The target was a pentapeptide repeat-containing protein from Cyanophyceae, possibly one domain of it: MNWNQILERYTAGDRDFHGMDFAQAKLSNADLEDVNLSDSDLSRSSLGRANLRHANLSGANLHGADLCHADLQGADLRGADLRGALLLRANLTGANLENADLRWASLTEASPIDLDLSHSQVDRTILPKGFCSNG

The starting design was a helical minibinder of 92 residues: MSAKEVAEKAARIGEKRGFLPGHFLAKILSEFAENEEDIDVIDDVARAGLKKWLEEGFNGEEYLEELAEKLAKNPRLAEKAEEKLEELEEAQ

This is the structural model for those sequences.
Amino acid sequence: MNWNQILERYTAGDRDFHGMDFAQAKLSNADLEDVNLSDSDLSRSSLGRANLRHANLSGANLHGADLCHADLQGADLRGADLRGALLLRANLTGANLENADLRWASLTEASPIDLDLSHSQVDRTILPKGFCSNG
Amino acid sequence: MSAKEVAEKAARIGEKRGFLPGHFLAKILSEFAENEEDIDVIDDVARAGLKKWLEEGFNGEEYLEELAEKLAKNPRLAEKAEEKLEELEEAQ
């Protein structure tokens, strides 16, 4: 399925896209509130400024994804692969990052500044407030 | 210092600390953002670095030239980055 089909189906009321292949999808500025993308492949996708409020992204592959300015408020990111991802100025208020892999990711200027990452893999990760390196 | 030299220094310092150089440079620049133009440059720096890393891995001169190109669009940010990088280098 190409990524154009997700936007058409979403507009038609469909919310369930779990486990689908959207690698390198161009979804910048997309309205995907409440979408189920659990276990999907979104690696290297462009999701800048996307509305992903309350999206289910649990177990998703977001390796190298561009999520700059994305609204991830209340999103479920449990177990997501976010290695190398750009989350600059993303809104992660209320997001669940339990068991997410954030190695090499950047959360520069992401909110909240005191984001709870105690149950995530953070190594070589740029944090909202600083840096994390387990070296 | 030229934009290329700033990008080279950011890459050296960031890599020593284990970070992707484009991500690291964007973090350094973010402290000095004053307007939307600054933010656009910072985002472009981060995106260029990520794209090169994902597509080709680290490619010294070519990677740094793309970072420098984005940074050169805003000489004020380049000057601020130089100052901050010197502070970080001296603190080691």

The site was a surface of target loops. Binder F19, L20, H23, F24 and K27, in helix 2 and the loop before it, covered the region around target W104, T108, I126 and F131. Binder helix 3 ran past target R89, H69, D66, L86, G64 and R44. All structures and binding effects described here were computed rather than observed.

The first mutant was I39L+D43R, both in helix 3. Binder I39 had rested against target R89, while D43 had formed a salt bridge with R89 and a hydrogen bond with target H69. The predicted outcome for binding was a steep decline, and the mutant could not be placed reliably on the target. Putting a positive charge beside R89 was a plausible cause, though I39L may have contributed.

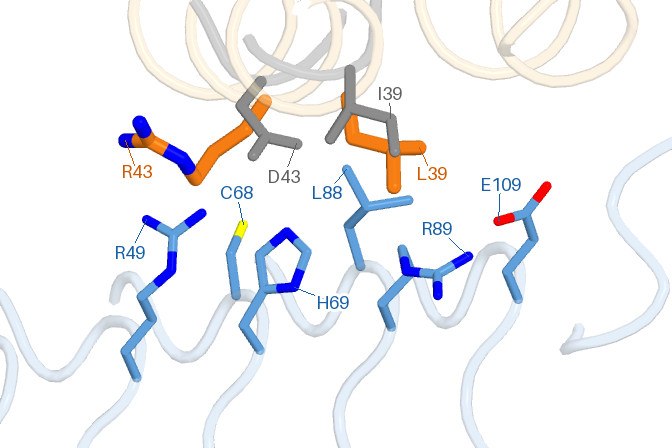
Binder D43R and I39L near target H69, L88 and R89, with old side chains in gray, new ones in orange and target residues in blue. These views use one predicted model apiece and draw its polar contacts as dashes; the description keeps to bonds found in a majority of the models.

G18L+L50N also began from the starting design. Binder G18, in the loop, had only grazed target W104 and R124, and L50 in helix 3 had lain against target G64 and L86. In the presence of these mutations, modelled binding appeared greatly diminished. L18 reached R124, while N50 stayed against L86 and hydrogen-bonded to the G64 backbone. That bond may not have repaid the cost of burying a polar amide, or the loop may have needed glycine's flexibility.

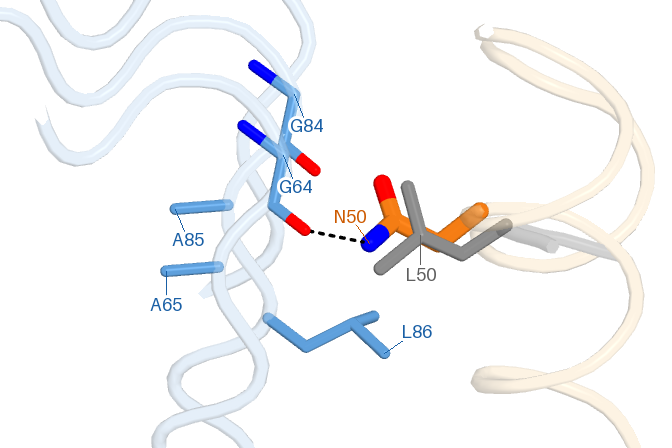
Binder L50N with target G64, G84 and L86.

In A26G+L54F, binder A26 of helix 2 had brushed target L88 and T108, and L54 of helix 3 had leaned on target R44 and G64. With this pair swapped in, the design was predicted to be a much weaker binder. F54 kept both neighbors and added target H63, but binder L20 lost target W104. Glycine may have loosened helix 2, or the larger ring may have shifted the fit.

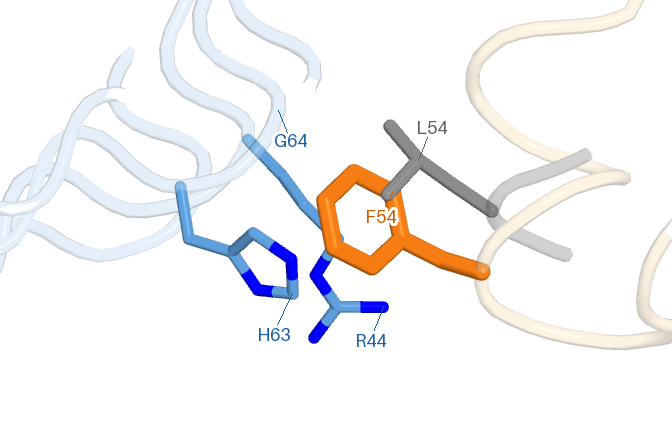
Binder L54F with target R44, H63 and G64.

D43Y+L54Q replaced the binder acid facing target H69 and R89, along with the leucine against target R44 and G64. The pair sharply weakened predicted affinity, and no dependable binding arrangement emerged. Losing a salt bridge and a nonpolar contact together could have explained this.

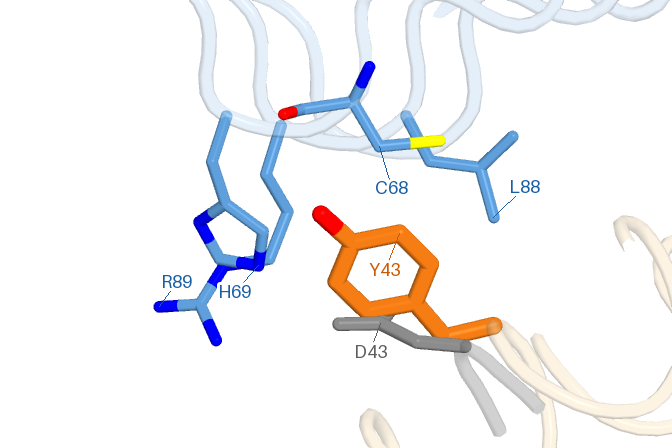
Binder D43Y with target C68, H69, L88 and R89.

Next came F19M+S30A. The loop residue F19 had nestled among target R124, T125, I126, F131 and C132, whereas S30 in helix 2 had just skimmed target R89, T108 and E109. The computed outcome was a large decline, with the binder's position left uncertain. Flexible methionine probably filled this largely nonpolar site less well than a flat ring, although S30A was not tested separately.

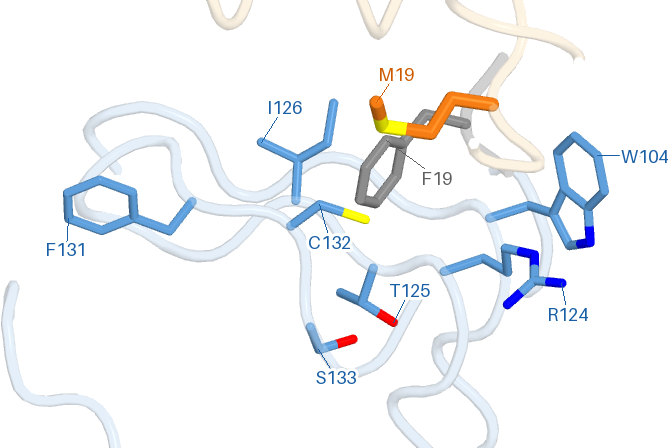
Binder F19M with target R124, I126, F131 and C132.

K9L+K27H exchanged two binder lysines. K9 in helix 1 had no lasting target contact. K27 had stretched across target T108, I126, G130 and F131, hydrogen-bonding to the backbone of L127 and P128. With these mutations present, predicted binding appeared enhanced, and the mutant became the current lead.

H27 kept the same packing partners but hydrogen-bonded instead to T108 and the G130 backbone, and binder A46 gained contact with target L88. A compact ring with polar nitrogens plausibly suited this mixed surface. L9 stayed away from the target, but an effect through the fold could not be excluded.

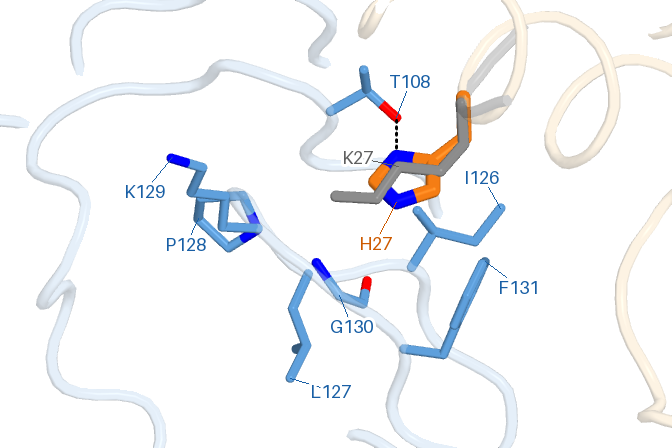
Binder K27H with target T108, I126, L127, P128, G130 and F131.

I42N+L54A altered helix 3 of the new lead. Binder I42 had lightly touched target L88, and L54 had met target R44 and G64, with a backbone hydrogen bond to R44. After the swap, the design was expected to bind far more weakly. A54 still touched R44 but lost G64 and the hydrogen bond, while N42 only grazed target R89. Both mutations removed nonpolar bulk, which probably loosened the fit.

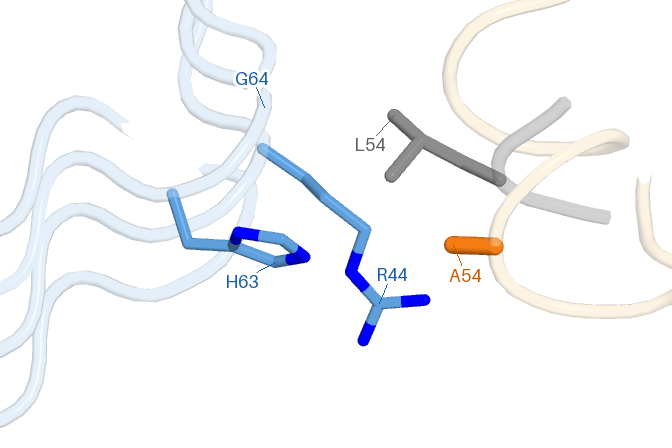
Binder L54A with target R44, H63 and G64.

K52M+L64I changed binder positions in helices 3 and 4, neither of which had been in steady contact with the target. The pair improved predicted affinity and was carried forward, so the current lead now held K9L+K27H+K52M+L64I. Neither M52 nor I64 engaged the target, leaving the gain unexplained by contacts. Better packing within the binder was one possibility.

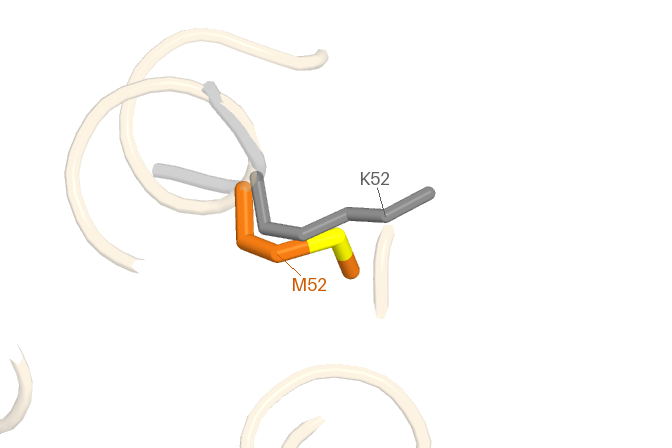
Binder K52M, with no target residue close enough to be drawn.

E31Q+E55D involved binder E31 in helix 2 and E55 in the loop after helix 3, both without lasting target contacts. The predicted outcome was essentially no change, and the current lead was kept. Q31 and D55 also stayed clear of the target, as might be expected of conservative changes outside the interface.

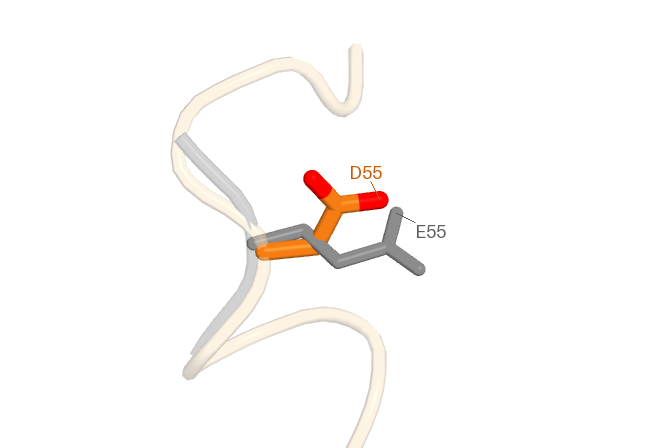
Binder E55D, with no target residue near enough to appear.

H27N+L50V shortened the binder histidine bonded to target T108 and G130, and the leucine against target G64 and L86. In their presence, computed binding appeared diminished. V50 kept both neighbors. N27 retained the T108 hydrogen bond and touched target I126, but lost G130 and F131. The amide seemed to replace only part of what the ring did, though valine's poorer helix propensity may also have mattered.

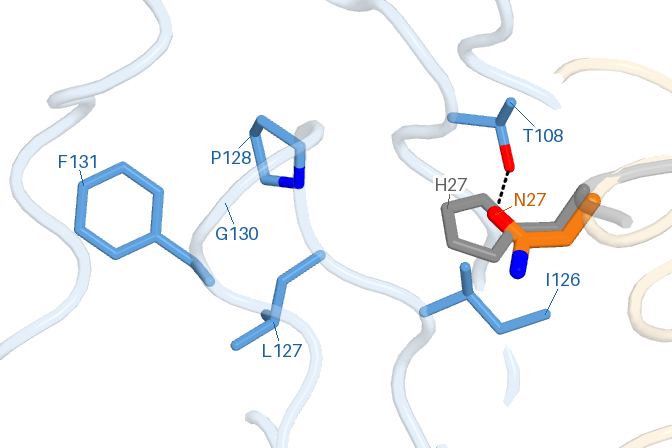
Binder H27N with target T108, I126, G130 and F131.

G18R+I42H enlarged or reshaped two marginal contacts: binder G18 near target W104 and R124, and I42 near target L88. Swapping them in gave a much weaker binder in the model. R18 formed a salt bridge with target D123 but also pressed against the like-charged R124. H42 settled against L88, which binder A46 lost. Repulsion may have contributed, but the earlier decline with neutral L18 suggested that giving up glycine could itself be costly.

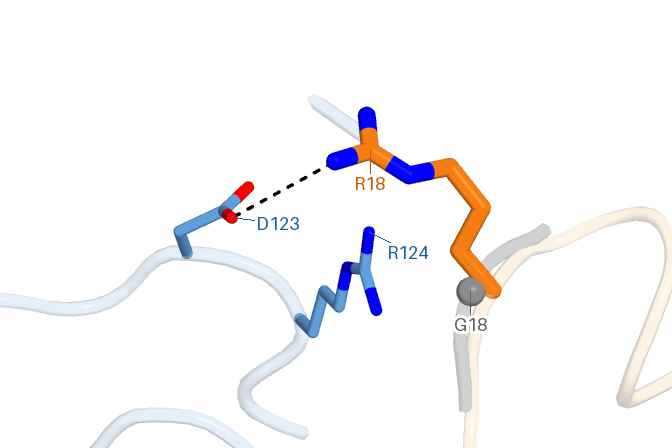
Binder G18R with target D123 and R124.

I28L+L54I exchanged isomers. Binder I28 in helix 2 had skimmed target F131, and L54 had contacted target R44 and G64. The pair weakened predicted affinity. L28 remained marginal, and I54 lost G64 and the backbone hydrogen bond to R44. New contacts elsewhere, including binder W53 with target R83, did not compensate. Since phenylalanine, glutamine and alanine had also accompanied declines, position 54 seemed to favor leucine's particular shape.

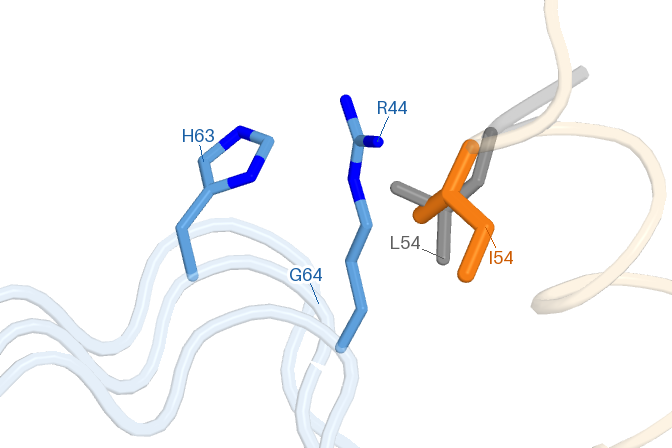
Binder L54I with target R44, H63 and G64.

F24L+H27E changed two helix 2 rings that had both touched target F131, with H27 also bonding to target T108 and G130. The modelled outcome was a marked decline. L24 still met F131, and E27 kept the T108 bond and touched I126 and F131. However, G130 was lost, as was the contact between binder A46 and target L88. The replacements probably covered this patch less snugly than the rings had.

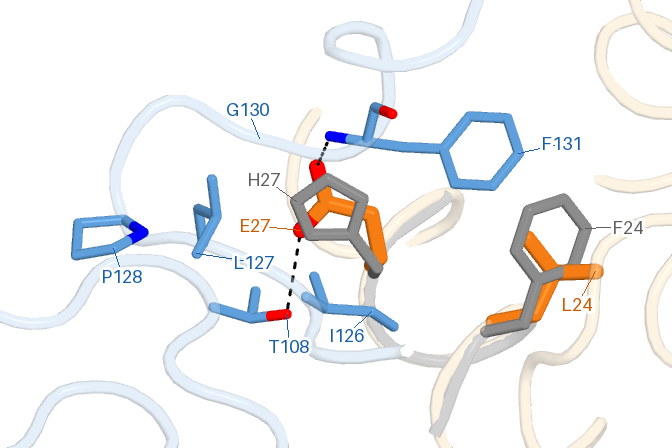
Binder H27E and F24L with target T108, I126, G130 and F131.

H27L+I28D replaced that same hydrogen-bonding histidine and the adjacent binder isoleucine at the edge of target F131. With both present, predicted binding appeared severely diminished, and no trustworthy complex was obtained. A leucine side chain could not supply histidine's hydrogen bonds, and aspartate at a formerly nonpolar position may have destabilized helix 2.

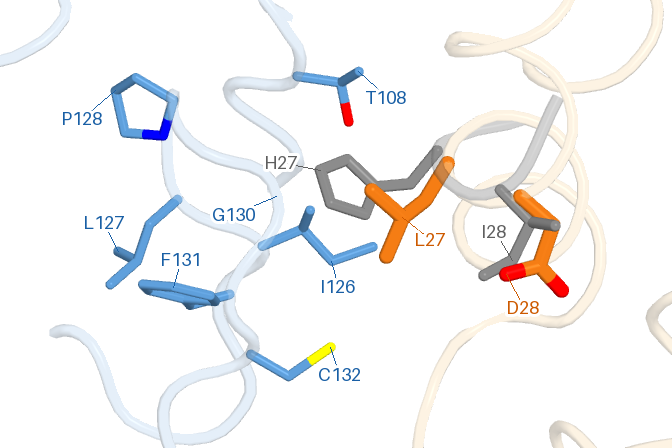
Binder H27L and I28D with target T108, I126, G130 and F131.

In F24M+S30H, binder F24 had rested on target F131, and S30 had lightly contacted target T108 and E109. The swap left a far weaker predicted binder. Yet M24 kept F131, and H30 lay against T108 and E109 and hydrogen-bonded to E109, so the contacts did not explain the loss. Together with F24L, it hinted that an aromatic partner for F131 mattered.

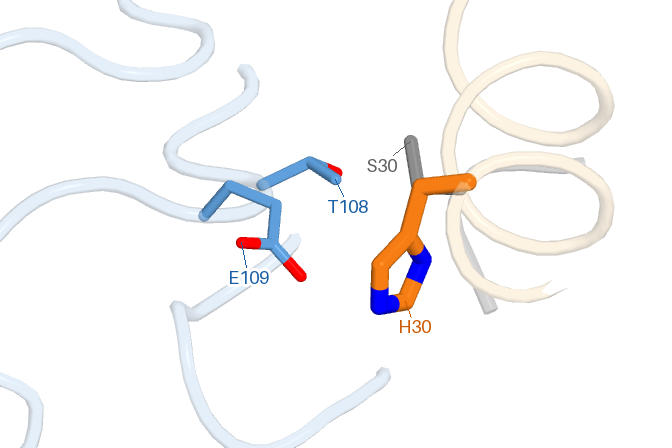
Binder S30H with target T108 and E109.

H27N+D43G removed the binder ring spanning target T108, I126, G130 and F131, and the aspartate whose remaining bond in the current lead was to target H69. This greatly weakened predicted affinity. N27 again held T108 and I126 but lost G130 and F131. G43 lost H69 and merely grazed target L88, from which binder A46 withdrew. The drop exceeded that of H27N+L50V, suggesting a cost from the missing aspartate or from glycine within a helix.

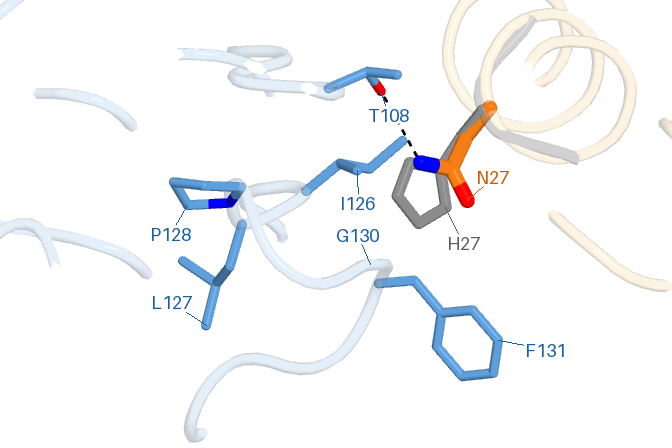
Binder H27N with target T108, I126, L127, G130 and F131.

The best design overall carried K9L+K27H+K52M+L64I. It was predicted to bind far better than the start, through a confidently modelled interface: MSAKEVAELAARIGEKRGFLPGHFLAHILSEFAENEEDIDVIDDVARAGLKMWLEEGFNGEEYIEELAEKLAKNPRLAEKAEEKLEELEEAQ

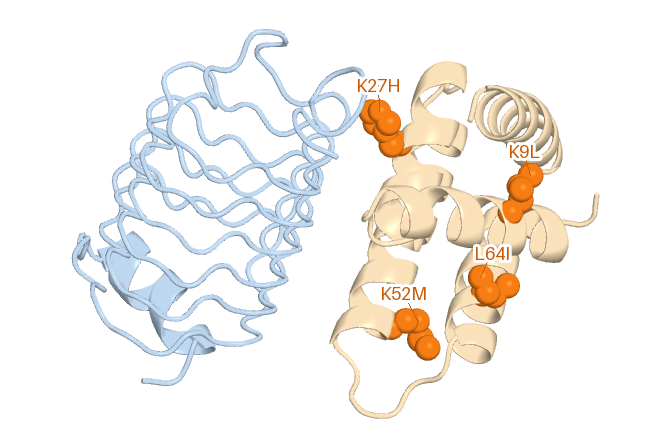
The whole final complex, with the target in pale blue, the binder in pale orange and side chains that differ from the start as orange spheres.

The predictions favored binder rings around target I126 and F131: phenylalanine at 19 and 24, and histidine at 27, where packing combined with hydrogen bonds to target T108 and G130. On helix 3 they favored aspartate at 43 for target H69, leucine at 50 against target G64 and L86, and leucine at 54 against target R44 and G64. Binder L20 on target W104, H23 on the backbone of target G84 and W104, R47 paired with target D66, and W53 on target H63 and G84 also carried the interface, but were never varied.

Because mutations always came in pairs, each single preference remained an inference. With that caution, the predictions argued against replacing those rings or leucines, introducing glycine into the helices, enlarging binder G18, or placing positive charge beside target R89 or R124. Extra contacts alone did not ensure better predicted binding, while positions away from the interface were worth exploring.